Client: My target is a DUF6036 domain-containing protein from Verrucomicrobiota: MTNAERILETLDNRLDHEVSLVVYGRAAIALGFENPPEAVTKTLDVDAVIPLSESARFRADLNFWDAQEGTNRELQKEGLYITHLFEADQVFLRRDWEQYLVSITRPSTRWLKLFRPATLDLILTKMMRGDDPQDMADIAFMVRHDQTTAERIENAFVEAVIPDLVELRDAFERAKPRVREIVRQGGAEQ

My starting design is a 65-residue minibinder: MSERYERIKAELLRIVIERASDYREINELLSELVKELIGDGMSKEEAREIKWDVQRELIYAYFFR

Predicted structure:
């Protein structure tokens, strides 16, 4: 059982109603892709993103927040935790990213309905720290797994919604040439 | 939100950015500060709203340091 599965099962056991959760970060790679290598799946946390249309519902959901806090408290000695749930306007995603969600079927859950963003959107989320080597390795895996084409990645760059902050715009611009190279190399390895 | 709410939010942001070095420490410290606000008389609902707003603004301290 992966750390992400243990975290999500612990959260699910503390819920009393259905919650749809969009997982991103390495937990989404570990649970939402076939045969990911350990180097791109090692994580101690679960990251999630909330669609803007769902923000008010999540803010008012007292049981969910109690469950999240209880999960983090229960798993504290193991160093496992759920990160803050970020709203969609805080991360790099395509404009219409919600239309392309992919279901995650692991772990088996009673209350959680689990999803991840499409691969193109996950790639965008990994560009937020610029050309960070670990993020680029995660992107390389995803590009190879899905056989991401140059045309699709360039369209994703055009459709990406970047929060209006200098640091994030700069990170996006630093990451783009590295991601282009990763896509070019992935295509050459066919 | 009220001027008091915004002042408390700004104070929490300042404390967390100053004292926490990674996301786990951010979560732990913010949870402790929110407990203090509740102990001082803030409703649980308002305290969770402040926590949400502070965490929303911490994305850049979390992702880019």
């Amino acid at each position: 059982m992966t750390n992400a599965e243990r975290i999500l099962e612990t959260l699910d056991n503390r819920l009393d109603h259905e919650v749809s959760l969009v997982v991103y970060g390495r937990a989404a790679i570990a649970l939402g892709f076939e045969n990911p290598p350990e180097a791109v799946t090692k994580t101690l946390d679960v990251d999630a993103v909330i669609p803007l249309s769902e923000s008010a519902r999540f803010r008012a959901d007292l049981n969910f927040w109690d469950a999240q806090e209880g999960t983090n408290r229960e798993l504290q000695k193991e160093g496992l935790y759920i990160t803050h749930l970020f709203e969609a306007d805080q991360v790099f995603l395509r404009r219409d990213w919600e239309q392309y969600l992919v279901s995650i079927t692991r772990p088996s859950t009673r209350w959680l309905k689990l999803f991840r963003p499409a691969t193109l959107d996950l790639i965008l989320t990994k560009m937020m720290r610029g050309d960070d080597p670990q993020d680029m390795a995660d992107i390389a895996f995803m590009v190879r797994h899905d056989q991401t084409t140059a045309e699709r990645i360039e369209n994703a760059f055009v459709e990406a919604v970047i929060p209006d902050l200098v640091e994030l715009r700069d990170a996006f611009e630093r990451a783009k040439p590295r991601v282009r190279e990763i896509v070019r190399q992935g295509g050459a390895e066919q | 939100m009220s001027e008091r709410y915004e002042r408390i939010k700004a104070e929490l942001l300042r404390i967390v950015i100053e004292r926490a070095s990674d996301y786990r420490e951010i979560n732990e410290l913010l949870s402790e500060l929110v407990k203090e606000l509740i102990g001082d008389g803030m409703s649980k609902e308002e305290a969770r709203e402040i926590k949400w707003d502070v965490q929303r603004e911490l994305i850049y301290a979390y992702f880019f340091r």

What is the site like?

Consultant: The target offers nonpolar side chains, including Leu62, Trp65, Phe86, Leu165 and Leu168, among polar and charged ones such as Arg59, Glu69, His84, Glu87 and Gln90. The binder faces them with its second and third helices and terminal loop. Every structure, gain, loss and tie here is computed, not measured.

Client: What does the binder mutation Arg48Gln do?

Consultant: It is predicted to strengthen binding and becomes the incumbent, the design we build on. In helix 3, Arg48 lies against target Leu62 and forms a salt bridge with Asp66. Glutamine gives up the bridge but touches both Leu62 and Trp65, suggesting that a shorter, neutral side chain fits better.

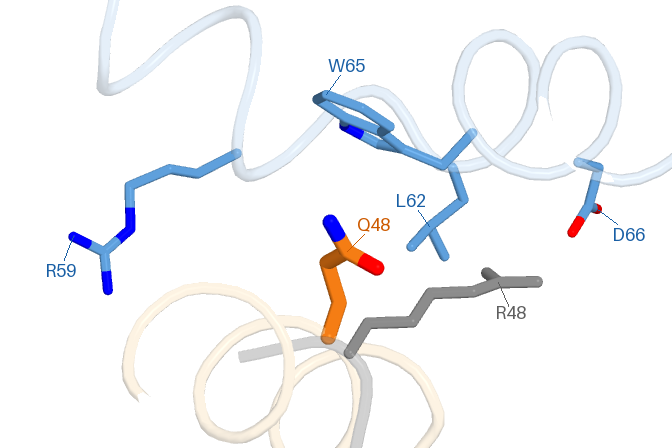
Arg48Gln beside target Arg59, Leu62, Trp65 and Asp66, with the old side chain gray, the new orange and target residues blue. These views use one predicted model apiece and draw its polar contacts as dashes; only those that persist from model to model count as bonds in the text.

Client: And Arg24Tyr with Lys44Arg?

Consultant: Predicted binding is essentially unchanged, so the incumbent stays. Either residue at 24, in helix 2, only grazes target Gln76. Arg44, in helix 3, keeps lysine's contact with target Leu62 and adds a salt bridge to Asp66, without net benefit for the pair.

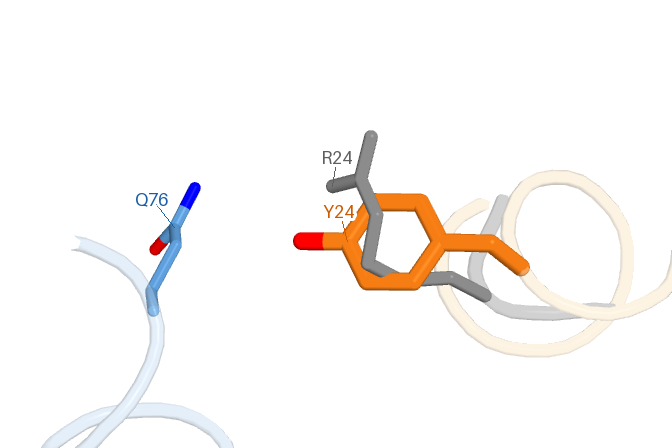
Arg24Tyr near target Gln76.

Client: What about Arg56Tyr with Phe64Tyr?

Consultant: This step is predicted to weaken binding. Arg56, in helix 3, pairs with target Glu87 and Asp89, while the loop's Phe64 rests on target Met128 and Leu168. Losing the charge or putting a hydroxyl on that greasy patch could hurt, but the variant cannot be placed reliably.

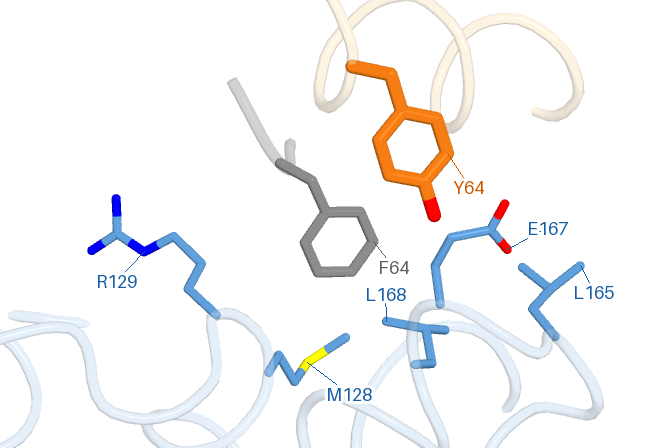
Phe64Tyr, overlaid on the earlier pose, near target Met128, Arg129 and Leu168.

Client: How do Tyr23Leu and Lys35Leu fare?

Consultant: They leave modelled binding about level and are not kept. In helix 2, Tyr23 contacts target Thr83 and hydrogen-bonds to the His84 backbone, whereas leucine just brushes Tyr81 and Phe86. Replacing Lys35 removes both attraction to target Glu69 and repulsion from Arg73, which may cancel.

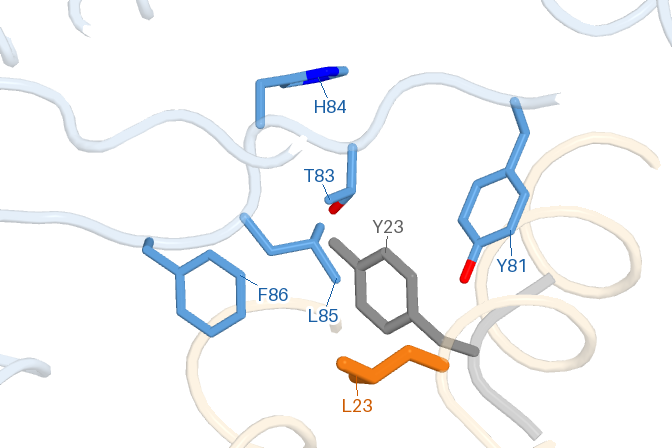
Tyr23Leu with target Tyr81, Thr83, His84 and Phe86.

Client: And Trp52Tyr with Arg56Asn?

Consultant: Together they are predicted to strengthen binding, and both join the incumbent. In helix 3, Tyr52 loses tryptophan's contacts with target Ile50 and Phe58, keeps Arg59, Trp65 and Glu87, and adds His84 and a hydrogen bond to the Leu85 backbone. Asn56 trades arginine's salt bridges for hydrogen bonds to target His84 and Gln90. Smaller polar side chains may settle in better, though neither mutation can be credited separately.

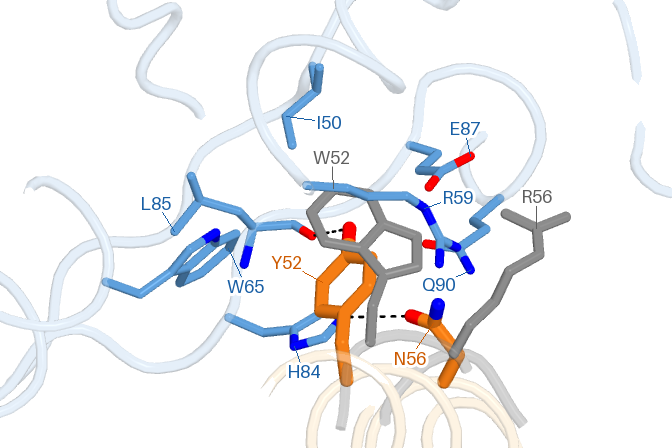
Trp52Tyr and Arg56Asn among target Trp65, His84, Leu85, Glu87 and Gln90.

Client: What about Ser31Tyr with Tyr60His?

Consultant: Binding is predicted to weaken greatly. Tyr31, in helix 2, replaces serine's hydrogen bond to target Glu69 with packing. His60, in helix 3, still meets target Leu165 and Leu168 but loses tyrosine's hydrogen bond to the Gln90 backbone, probably for lack of reach.

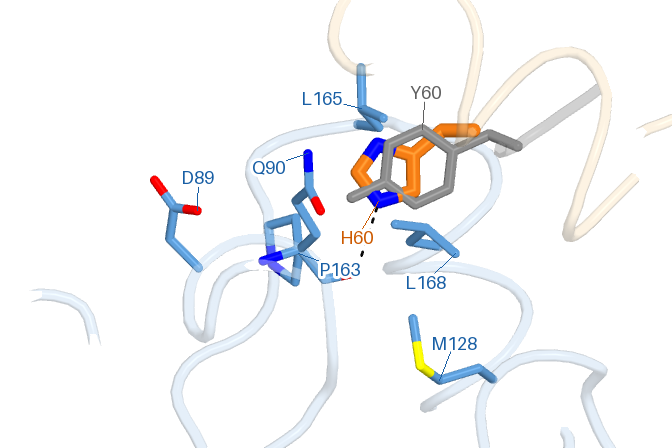
Tyr60His with target Gln90, Leu165 and Leu168.

Client: And Ser31Tyr alone?

Consultant: It is predicted to weaken binding, though less than the pair, which implicates His60 in that larger loss. The ring lies against target Glu69 and Arg73, apparently without repaying serine's lost hydrogen bond. Binder Tyr60 also loses its bond to target Gln90.

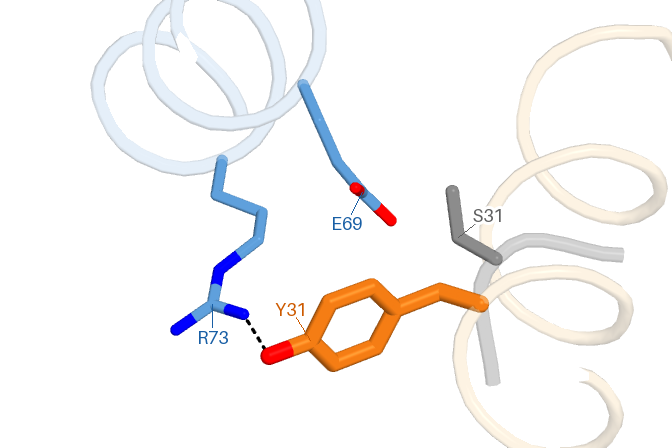
Ser31Tyr beside target Glu69 and Arg73.

Client: What does Asn56His do?

Consultant: Predicted binding weakens. Histidine sits against target Glu87 and hydrogen-bonds to Gln90, but drops asparagine's bond to His84. Binder Tyr23 gains contacts while Tyr60, Phe63 and Phe64 lose some, so the bulkier ring may shift the interface.

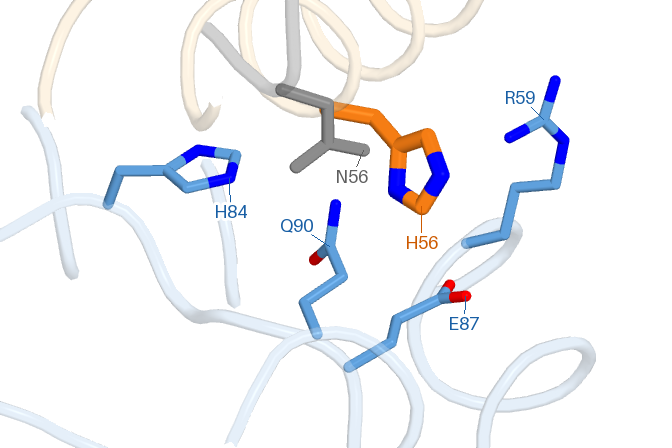
Asn56His with target His84, Glu87 and Gln90.

Client: And Asn27Glu?

Consultant: That mutation is predicted to weaken binding. Asn27, in helix 2, hydrogen-bonds to the target's Thr83 backbone, while glutamate merely skims Asn72. Binder Ser31 and Lys51 also lose their links to target Glu69. A longer, charged side chain with no hydrogen-bond donor seems ill suited here.

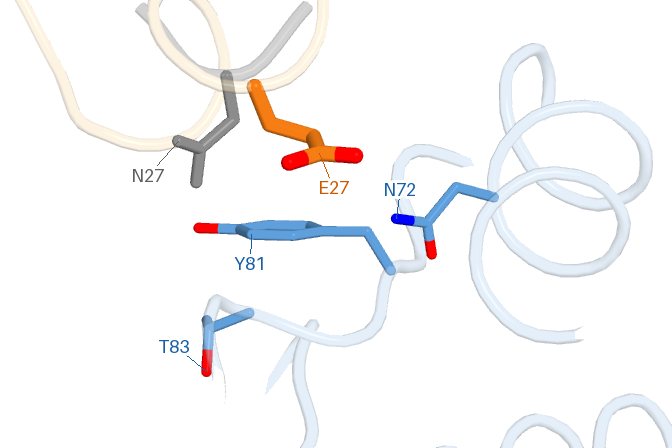
Asn27Glu near target Asn72, Tyr81 and Thr83.

Client: What about Ser31Tyr with Gln55Arg?

Consultant: This step is predicted to strengthen binding greatly, and both mutations enter the incumbent. Tyr31 again exchanges a hydrogen bond for packing against target Glu69 and Arg73. Position 55, in helix 3, moves from target His84 to Trp65, whose aromatic ring may favor arginine's flat, positive group. Binder Gln48 gains a hydrogen bond to the target's Arg59 backbone and binder Tyr60 reaches target Phe86, although binder Arg24 leaves target Gly79. Since Tyr31 alone is unfavorable, Arg55 makes the difference, but whether it needs Tyr31 is unknown.

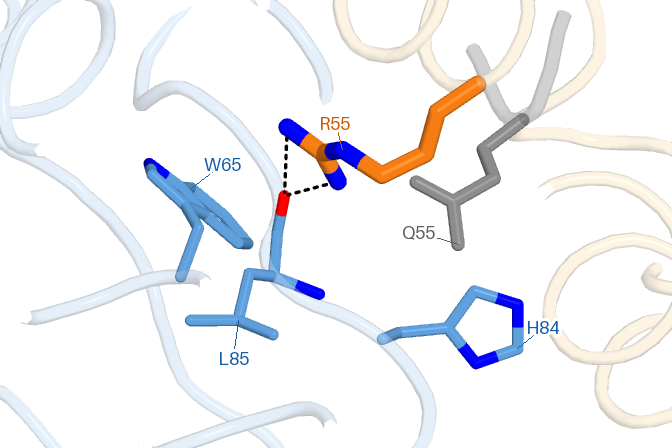
Gln55Arg with target Trp65, His84 and Leu85.

Client: How do Tyr52Ala and Tyr60Phe fare?

Consultant: They are predicted to weaken binding sharply. Tyr52 now leans on target Arg59 and Trp65 and hydrogen-bonds to Glu87, and alanine removes that whole ring. Phenylalanine at 60 lacks the hydroxyl that presumably holds the target's Gln90 backbone. Either loss could matter, and the variant has no dependable structure to tell them apart.

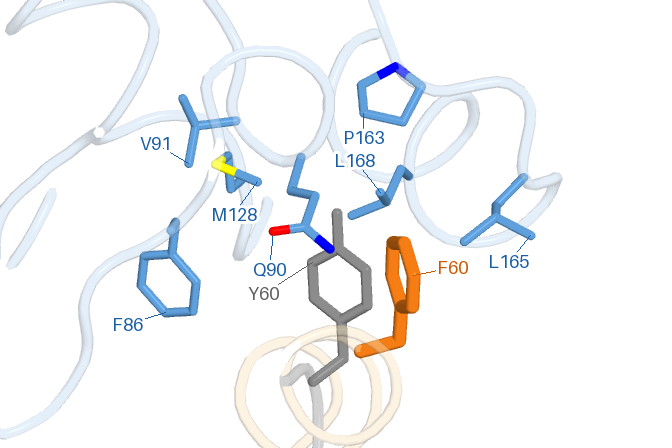
Tyr60Phe among target Phe86, Gln90, Leu165 and Leu168.

Client: And Asn27Glu with Asn56His?

Consultant: Much weaker binding is predicted. Both asparagines now make only light contact, Asn27 with target Thr83 and Asn56 with target Glu87 and Gln90. Glu27 instead brushes target Gln68, Asn72 and His84. His56 packs more closely and hydrogen-bonds to Gln90, so these contacts hardly explain the loss.

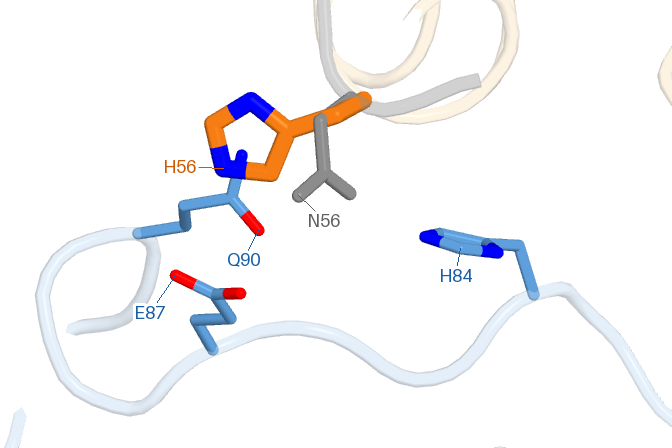
Asn56His beside target His84, Glu87 and Gln90.

Client: What about Val16Leu with Asn27Glu?

Consultant: This pair is also predicted to weaken binding greatly. Neither residue at 16, in helix 1, has lasting target contact. Position 27 slips from target Thr83 toward Gln68, and binder Gln48, Ile59 and Tyr60 lose contacts.

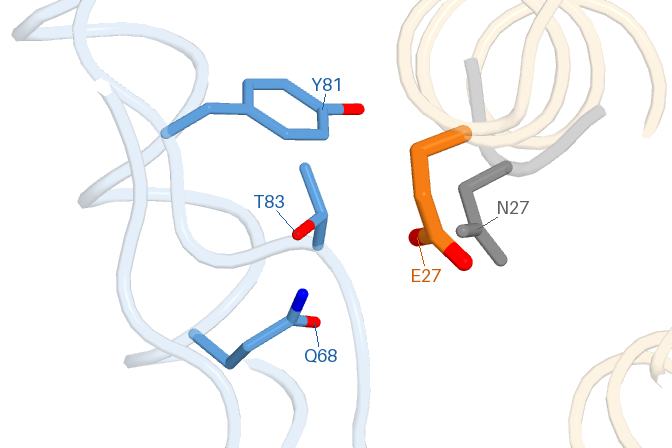
Asn27Glu near target Gln68, Tyr81 and Thr83.

Client: And Asn27Glu alone on this incumbent?

Consultant: By itself it is predicted to weaken binding severely, enough to account for both preceding losses. Glutamate again leaves target Thr83 and scarcely reaches Gln68. Binder Gln48, Lys51 and Tyr60 lose contacts, suggesting that the disturbance spreads to helix 3.

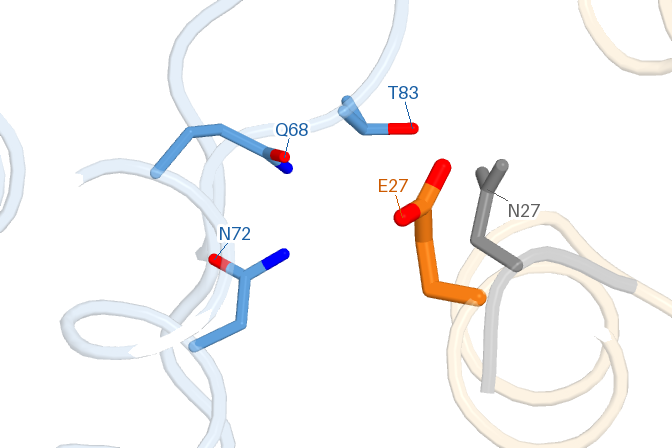
Asn27Glu with target Gln68, Asn72 and Thr83.

Client: What about Asn56His alone here?

Consultant: Predicted binding hardly changes, and the incumbent stands. Histidine turns asparagine's faint contacts with target Glu87 and Gln90 into packing and hydrogen bonds. Its earlier penalty may vanish because Asn56 no longer has a bond to target His84 to lose.

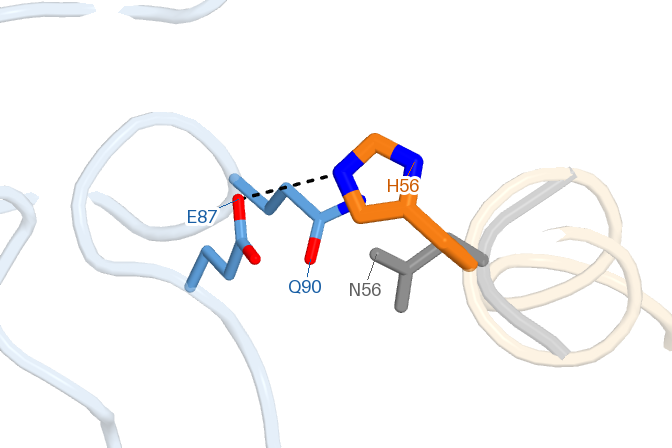
Asn56His beside target Glu87 and Gln90.

Client: And Lys44Arg with Ile50Val?

Consultant: These helix 3 mutations are predicted to weaken binding greatly. Lys44 only grazes target Leu62, while arginine packs there and bridges to Asp66. Position 50 has no consistent target contact either way, and binder Gln48 loses its bond to target Arg59. The cause is unclear, but an added salt bridge guarantees nothing.

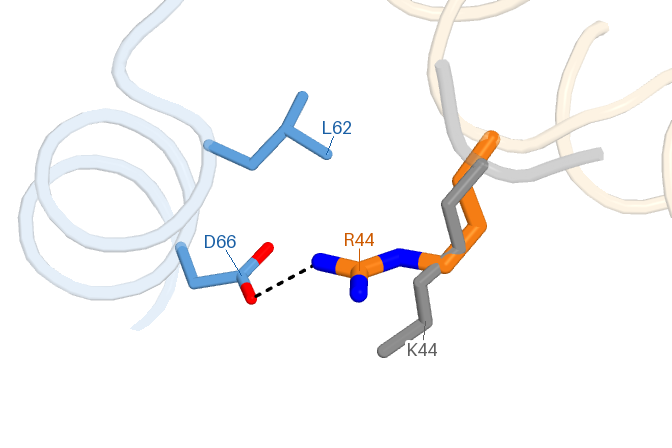
Lys44Arg with target Leu62 and Asp66.

Client: What about Asn56His with Tyr60His?

Consultant: Predicted binding weakens steeply. His56 engages target Glu87 and Gln90 more than asparagine does, but His60 surrenders tyrosine's hold on target Phe86, Gln90 and Leu168 and only skims Leu165. Since His56 alone is neutral here, His60 is the likely cause.

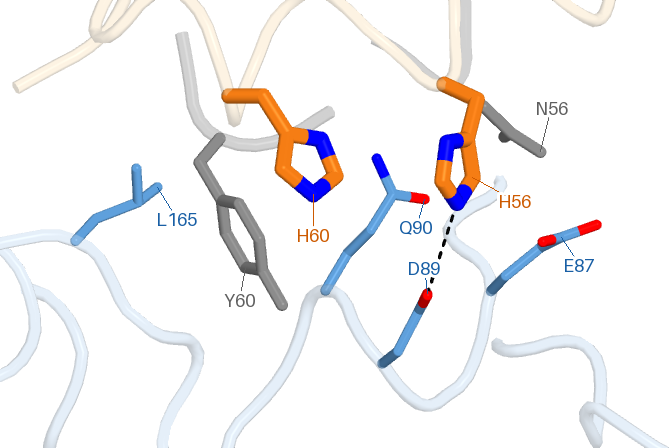
Tyr60His and Asn56His near target Glu87, Asp89, Gln90 and Leu165, with the old binder overlaid on the new pose.

Client: Which design comes out best?

Consultant: The one carrying Ser31Tyr, Arg48Gln, Trp52Tyr, Gln55Arg and Arg56Asn. Its interface is confidently modelled, and it is predicted to bind far more strongly than the start.

Its sequence is: MSERYERIKAELLRIVIERASDYREINELLYELVKELIGDGMSKEEAQEIKYDVRNELIYAYFFR

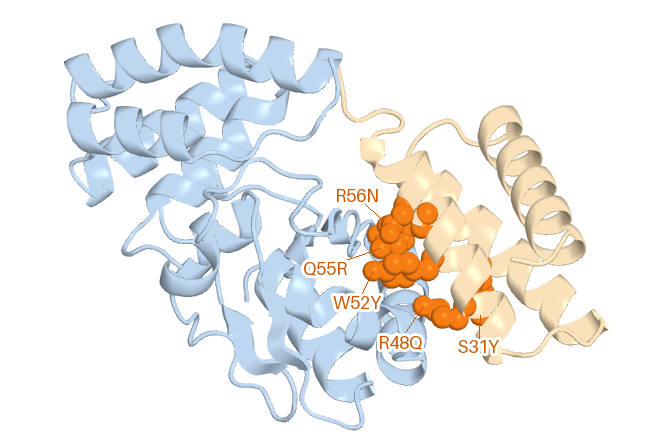
The final complex, with the target pale blue, the binder pale orange and mutated side chains as orange spheres.

Client: So what does this target want?

Consultant: The predictions favor surrounding target Trp65 with a neutral Gln48, an aromatic Tyr52 and a positive Arg55, the last accompanied by Tyr31 against target Glu69 and Arg73. They favor tyrosine at 60, whose ring covers target Phe86, Leu165 and Leu168 while it bonds to the Gln90 backbone. The binder's hydrophobic Ile59, Phe63 and Phe64 extend that patch, and its Asp53 and Lys51 pair with target Arg59 and Glu69. Position 27 prefers a short amide, while 56 accepts asparagine or histidine in the final setting.

They argue against glutamate at 27, histidine at 60, Tyr31 without Arg55, and stripping the ring from 52 together with the hydroxyl from 60. Judge each mutation in context, because its predicted effect can change with the rest of the design.